# Substitutions at a nanobody interface with YedW

The target is the transcriptional regulatory protein YedW from the Patescibacteria group.

Target sequence, possibly a single domain: MKEEKDKKVILIVEDELPLQKVLTEKLSHEGYLIIQAYNGKEGFDLALREKPDLILLDILMPVMDGGAMLEKLRADEWGKKAKVIIITNLADKEADNETKKYDVNDFLIKSDCKITDIVKKINETLKN

Starting nanobody, numbered sequentially along the chain: QVQLQESGGGLVQPGGSLRLSCTASESLSSLLEMGWYRQISGKERELVARIQNASGYTDYSDSVKGRFTITRDNTKNTVYLQMNSLKRGDTAVYYCNAWSLTRGERRDIWGQGTQVTVSS

Co-folded model of the target and the binder:
Amino acid sequence: MKEEKDKKVILIVEDELPLQKVLTEKLSHEGYLIIQAYNGKEGFDLALREKPDLILLDILMPVMDGGAMLEKLRADEWGKKAKVIIITNLADKEADNETKKYDVNDFLIKSDCKITDIVKKINETLKN
Amino acid sequence: QVQLQESGGGLVQPGGSLRLSCTASESLSSLLEMGWYRQISGKERELVARIQNASGYTDYSDSVKGRFTITRDNTKNTVYLQMNSLKRGDTAVYYCNAWSLTRGERRDIWGQGTQVTVSS
């Protein structure tokens, strides 16, 4: 017997292992399938290869600038339409500038958000 | 295309143990999630246990928590369900399930099932 469910796929690009694990666990509990990337290069490659329904991107990763990943993504035909939520430590003013610079669905400041807030925003974004 | 083969079912007394195995025909690296579901006669198929490939995160139904353990062995392309302290209510056909993702294509893959019968 075969049971079909259309599970959404989320790519999480995050180099902080505890945060990556908690996000993966919470979002898996919500019923999402998770792909993990730990730097922008890996995130870019997985995004284009697997075409996730949403990318959760830490833009200020030490290894690779998430902004560079996002610029390369938006140059791709699929990538220019991909749903992206950025998580960041940027101040509110810097976050506003990055929002205008990048075509993204939302910015979430890590220090201002609980994990449950991030999950709620993701659920809302994937409804449309 | 990925195929799943279950084994390890059988007849066991209450309080006994069984270990189910589910072997994939290809590497587990393309499988985002694997799990075990069961169908008790006269009921709908229900989740028993699942494991996320990426994190090793596991989730169990309340009826089996503390008694069942799901594990995976990538070198053998196999997921296991260790079932301890079995009860008559655990009698069911147990199905292995996987979600694959390859080049953006998602597939919900099922094994053919293995019978577990708990009776005295």
């Amino acid at each position: 017997m075969k049971e079909e469910k259309d599970k959404k796929v989320i790519l999480i690009v995050e180099d902080e292992l505890p945060l990556q694990k908690v996000l993966t666990e919470k979002l898996s509990h919500e019923g999402y399938l998770i792909i993990q990337a730990y730097n922008g290069k890996e995130g870019f490659d997985l995004a284009l290869r697997e075409k996730p329904d949403l990318i959760l991107l830490d833009i200020l990763m030490p290894v690779m600038d998430g902004g560079a990943m996002l610029e390369k993504l938006r140059a791709d035909e699929w990538g220019k339409k991909a749903k992206v939520i950025i998580i960041t430590n940027l101040a509110d003013k810097e976050a506003d500038n990055e929002t205008k610079k990048y075509d993204v669905n939302d910015f979430l400041i890590k220090s201002d958000c609980k994990i449950t807030d991030i999950v709620k925003k993701i659920n809302e974004t994937l409804k449309n | 295309q990925v195929q799943l083969q279950e084994s390890g079912g059988g007849l066991v007394q209450p309080g006994g143990s069984l270990r189910l195995s589910c072997t994939a025909s290809e590497s587990l690296s393309s499988l985002l999630e694997m799990g075990w579901y069961r169908q008790i006669s006269g009921k709908e198929r229900e989740l028993v246990a699942r494991i996320q490939n990426a994190s090793g995160y596991t989730d169990y139904s309340d009826s089996v928590k503390g008694r069942f353990t799901i594990t995976r062995d990538n070198t053998k392309n196999t997921v296991y369900l260790q079932m301890n302290s079995l009860k008559r209510g655990d009698t069911a056909v147990y199905y292995c399930n996987a979600w694959s993702l390859t080049r953006g294509e998602r597939r919900d893959i099922w094994g053919q099932g293995t019978q577990v019968t708990v009776s005295s």

All structures and outcomes here are computed, and none has been confirmed by experiment.

## CDR3 and CDR2

Step 1 makes the binder substitutions L101D and R106Y, and predicted affinity is far lower. Leu101 originally rests against target Val9, Ile35 and Glu50, while Arg106 forms a salt bridge with target Asp53 and a hydrogen bond to the Lys7 backbone. The variant cannot be placed reliably, but a carboxylate beside hydrophobic and acidic groups is plausibly unfavorable, and tyrosine cannot keep the salt bridge.

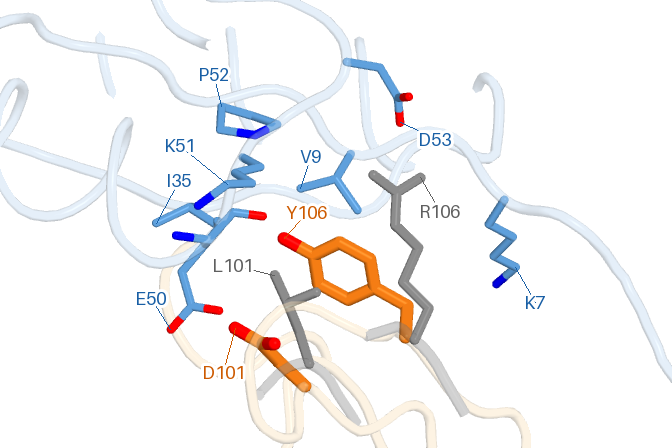
L101D and R106Y overlaid on the earlier pose near target Lys7, Val9, Ile35, Glu50 and Asp53, with old side chains gray, new ones orange and target residues blue. Here and below, any dashes link polar atoms that lie close in one sampled model; the text follows the consensus of the predictions, so the two can differ.

Step 2 combines S55N, W99F and R103G, leaving predicted affinity about the same. Asn55 still meets target Thr24, and the smaller Phe99 keeps target Leu33 but loses Lys7. Gly103 retains the hydrogen bond to target Glu50, which needs only its backbone. The starting design is kept.

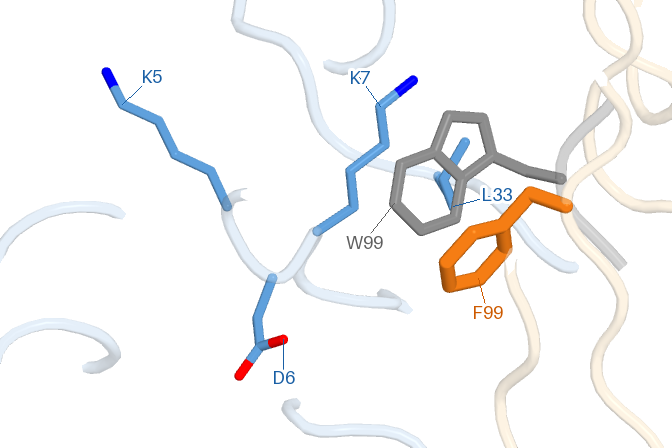
W99F beside target Lys7 and Leu33.

With Y57F, G104L and D108E in step 3, predicted affinity is much lower. Beforehand, Tyr57 lies against target Glu25 and Ser28, Gly104 bonds through its backbone to target Glu50, and Asp108 grazes target Glu3 and Glu4. No dependable pose emerges, though leucine may disturb a loop shape that glycine allows.

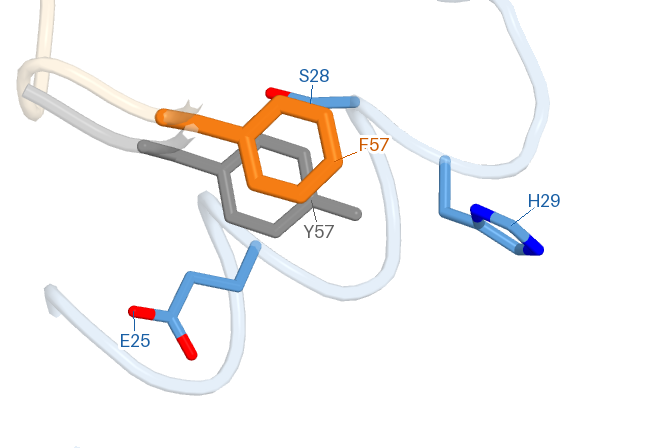
Y57F beside target Glu25, Ser28 and His29.

## Around target Leu33 and Ser28

Step 4 pairs L32V with R50S and gives far lower predicted affinity. Leu32 had touched target Leu33, and Arg50 had donated a hydrogen bond to the target Ser28 backbone despite lying near the like charge of Lys7. The new placement is uncertain, but the shorter side chains may lose more in contact than they gain by relieving repulsion.

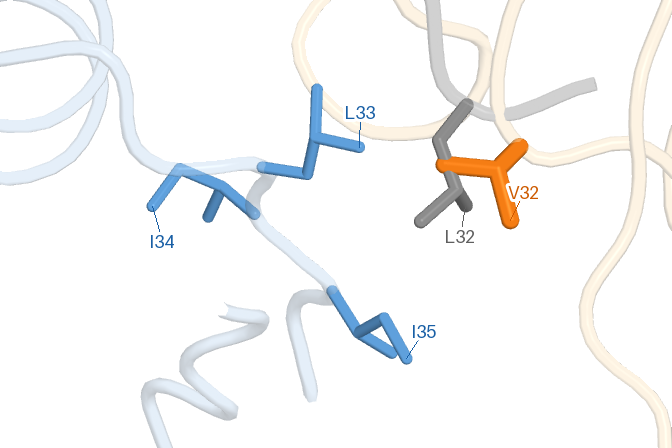
L32V near target Leu33, Ile34 and Ile35.

In step 5, Q52L and W99Q lower predicted affinity sharply. Gln52 had formed hydrogen bonds to target Ser28 and the Tyr32 backbone, while Trp99 covered target Lys7 and Leu33. The new contacts are unresolved, but the chemistry looks mismatched at both sites: leucine's side chain cannot make those bonds, and glutamine offers little hydrophobic surface.

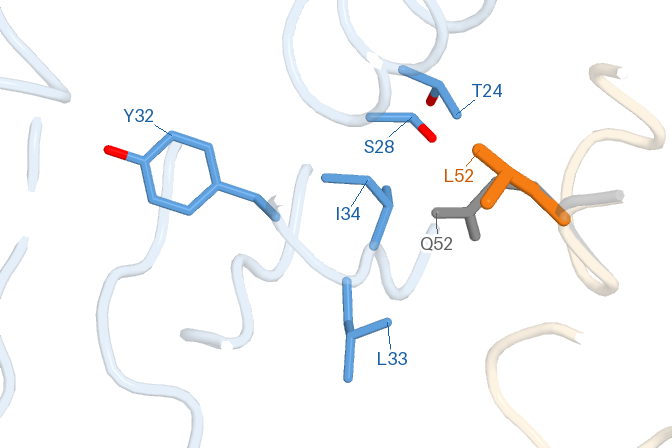
Q52L overlaid on the earlier pose near target Ser28, Tyr32 and Leu33.

Step 6 introduces L32F and R50S, and predicted affinity is again far lower. Without a trustworthy pose, it is unclear whether phenylalanine can replace leucine against target Leu33. Because step 4 shares R50S, losing arginine's bond to the target Ser28 backbone could explain both results.

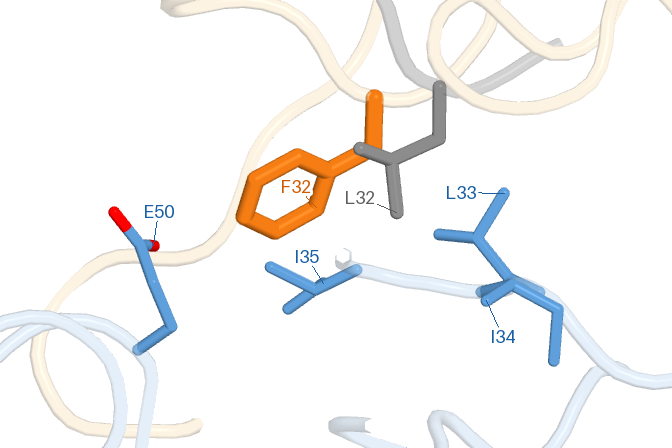
L32F near target Leu33, Ile35 and Glu50.

## The Glu25 helix and the target's N terminus

Step 7 makes Y57F and D108N, and predicted affinity is higher. Phe57, lacking the hydroxyl, stays against target Glu25 but loses Ser28. Asn108 only brushes target Glu4, yet removing a negative charge near Glu3 and Glu4 may ease repulsion.

The binder's framework also engages this end of the target: Tyr37 touches Glu3, Arg45 forms a salt bridge with it, and Leu47 makes a backbone hydrogen bond with Met1. Binder Ala54 loses target Gln36. Neither substitution is tested alone, and both pass into the best design so far. Tolerance of Y57F here points to G104L or D108E as the problem in step 3.

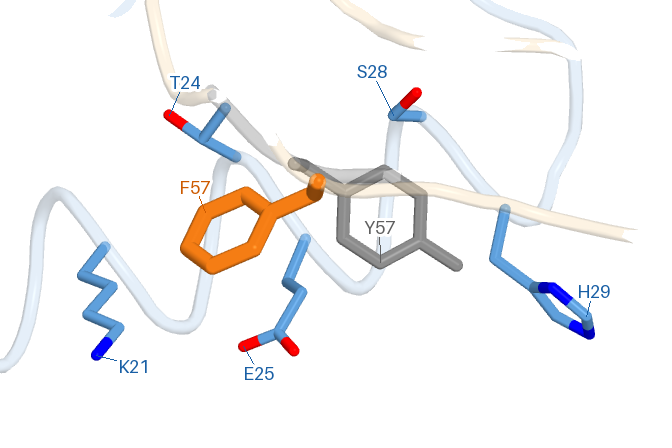
Y57F alongside target Thr24, Glu25, Ser28 and His29.

## Target Glu50 and the neighboring strands

L32K and G104S, in step 8, make predicted affinity much lower. Leu32 had nestled against target Leu33 and Ile35, whereas Lys32 scarcely reaches Leu33, consistent with a charge being poorly suited to this hydrophobic patch. Ser104 touches target Lys51 in place of glycine's backbone hydrogen bonds to Arg49 and Glu50. Either loss could be responsible.

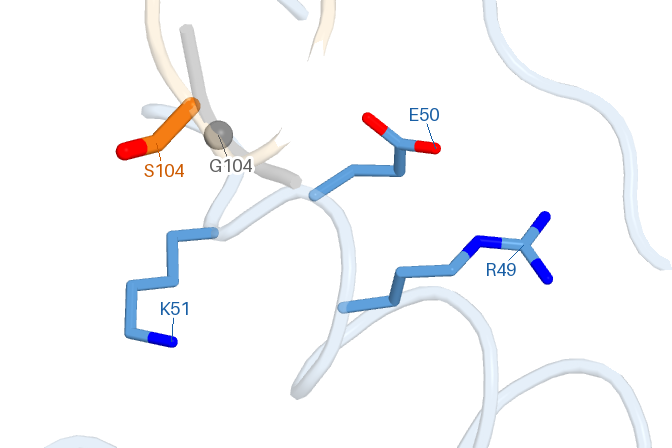
G104S beside target Arg49, Glu50 and Lys51.

Step 9 tests G104K with R106L, and predicted affinity is far lower. Lys104 likewise trades the backbone bonds for contact with target Lys51. Leu106 lies against target Lys7, Val9 and Leu33 but gives up arginine's hydrogen bond and salt bridge. Framework salt bridges to target Lys2 and Glu3 also disappear. That both serine and lysine lose the same bonds suggests that this loop geometry depends on glycine.

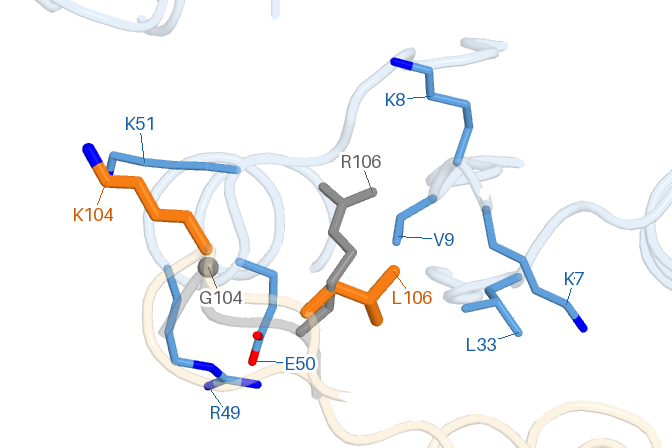
G104K and R106L among target Lys7, Val9, Leu33, Glu50 and Lys51.

Step 10 brings together S55N, W99F and R106L, giving higher predicted affinity. Ser55 had only skimmed target Thr24, whereas the longer Asn55 contacts Lys21 and Thr24 and forms hydrogen bonds to the target's Lys21 backbone and Gln36. Phe99 keeps target Lys7 and Leu33 while losing Lys5. Leu106 gives up arginine's polar bonds and sits on target Val9 and Leu33, a good chemical match.

Elsewhere, Leu32 gains target Val9, Ala54 gains target Ile34, and Gln52 regains the target Tyr32 backbone, although the framework contacts added in step 7 are lost. All three substitutions join the best design so far. S55N and W99F also appear in the neutral step 2, but with a different partner and background, so R106L cannot take sole credit. Its presence here does implicate G104K in step 9.

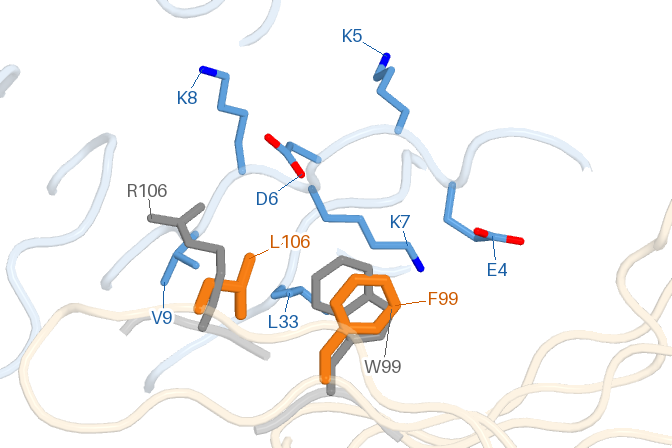
W99F and R106L near target Lys7, Val9 and Leu33.

## Hydrophobic contacts and the CDR3 tip

In step 11, L32K, F57L and F99L yield far lower predicted affinity. Leu32 had contacted target Val9, Leu33 and Ile35, Phe57 had spanned target Glu25, Ser28 and His29, and Phe99 had covered target Lys7 and Leu33. The variant has no reliable placement. Adding charge to the hydrophobic patch while removing two broad rings probably weakens the fit.

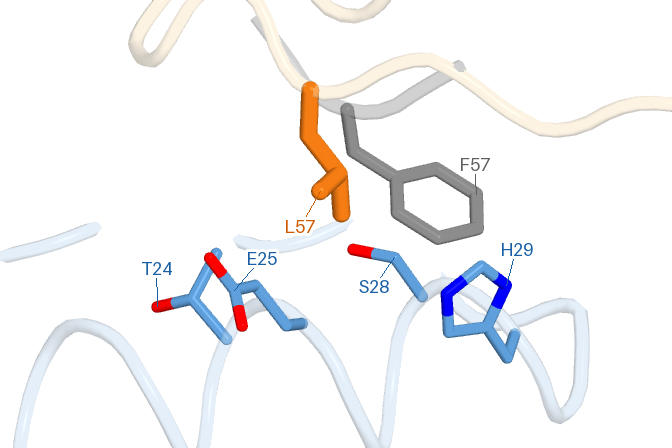
F57L beside target Glu25, Ser28 and His29.

Step 12 makes R103G and E105T, and predicted affinity is lower. Position 105 has no lasting target contact as either residue. Gly103 loses the backbone bond to target Glu50, Gly104 loses target Arg49 and bonds differently to Glu50, and Leu101 leaves target Ile35. The loop appears to shift. Since Gly103 keeps its bond in step 2, the shift may depend on E105T or the surrounding sequence.

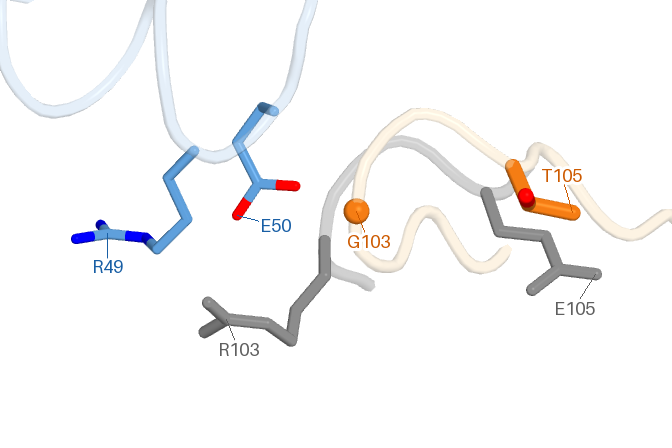
R103G and E105T near target Arg49 and Glu50.

After L32F, Q52V and L106I in step 13, predicted affinity is much lower. Both leucines had rested on target Val9 and Leu33, and Gln52 had bonded to target Ser28 and Tyr32. The pose is too uncertain to interpret, but valine, like leucine in step 5, lacks glutamine's amide. The other substitutions stay hydrophobic while changing shape, which may also matter.

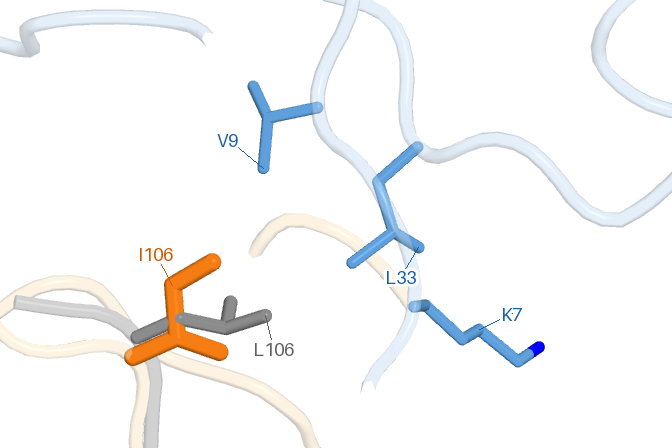
L106I overlaid on the earlier pose near target Lys7, Val9 and Leu33.

Step 14 combines R103Q and G104D, lowering predicted affinity greatly. The original residues hold target Glu50 through their backbones, with Gly104 also bonding to Arg49. No clear pose results, but aspartate would restrict the loop and bring negative charge toward Glu50 just as arginine's positive charge is removed.

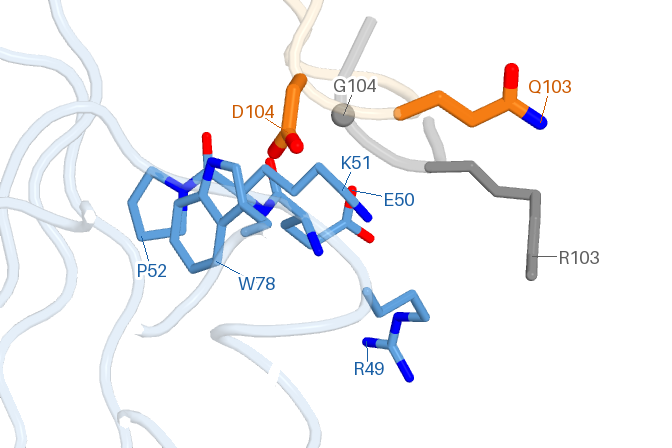
R103Q and G104D overlaid on the earlier pose near target Arg49, Glu50 and Lys51.

Step 15 introduces F57E, L101Y and G104D, and predicted affinity is far lower. The new contacts cannot be assigned with confidence. Glutamate replaces a ring lying against acidic target Glu25, tyrosine may be too bulky for leucine's place on target Val9 and Ile35, and G104D again threatens the backbone bonds.

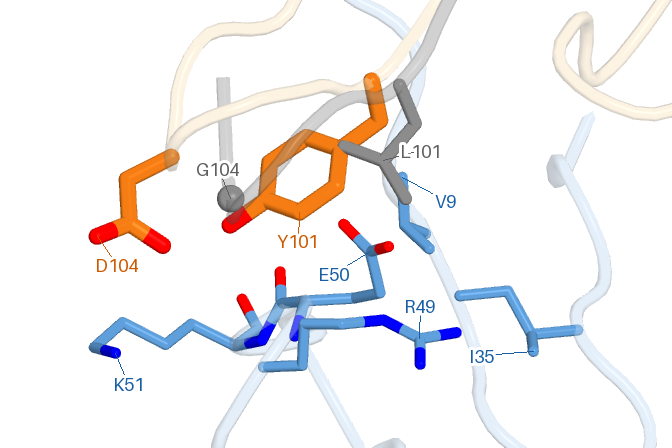
L101Y and G104D overlaid on the earlier pose near target Val9, Ile35, Arg49 and Glu50.

## The whole interface

The best design overall comes from step 10 and carries S55N, Y57F, W99F, R106L and D108N. Its predicted affinity is far higher than that of the starting nanobody, and its interface is modelled with moderate confidence.

Final sequence: QVQLQESGGGLVQPGGSLRLSCTASESLSSLLEMGWYRQISGKERELVARIQNANGFTDYSDSVKGRFTITRDNTKNTVYLQMNSLKRGDTAVYYCNAFSLTRGELRNIWGQGTQVTVSS

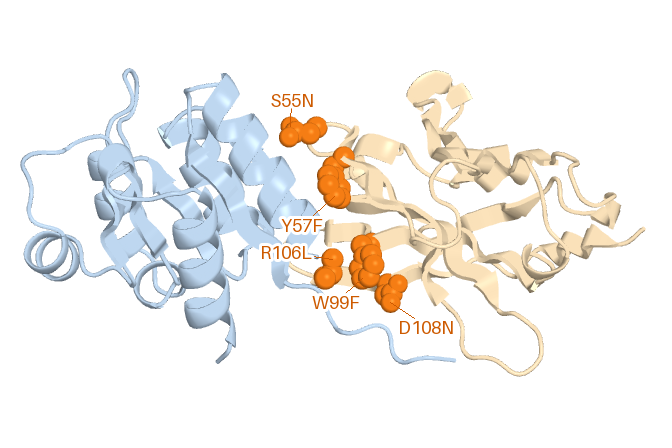
The final complex, with the target pale blue, the binder pale orange and side chains that differ from the start as orange spheres.

The predictions favor hydrophobic coverage of target Val9, Leu33 and Ile35 by binder Leu32, Phe99, Leu101 and Leu106, with the Phe57 ring against the Glu25 helix. Around this patch they favor polar partners: Glu33 for target Lys7, Arg50 and Gln52 for target Ser28, and Asn55 for target Lys21 and Gln36. In CDR3 they favor keeping Arg103 and Gly104, whose backbones engage the target around Glu50, and possibly a neutral residue at 108.

The predictions argue against charge on the hydrophobic patch, acidic groups facing target Glu25 or Glu50, and loss of the hydrogen bonds from binder positions 50 and 52. Every variant replacing binder Leu32 or Gly104 has far lower predicted affinity, although substitutions always come in groups, so each single-position preference remains an inference.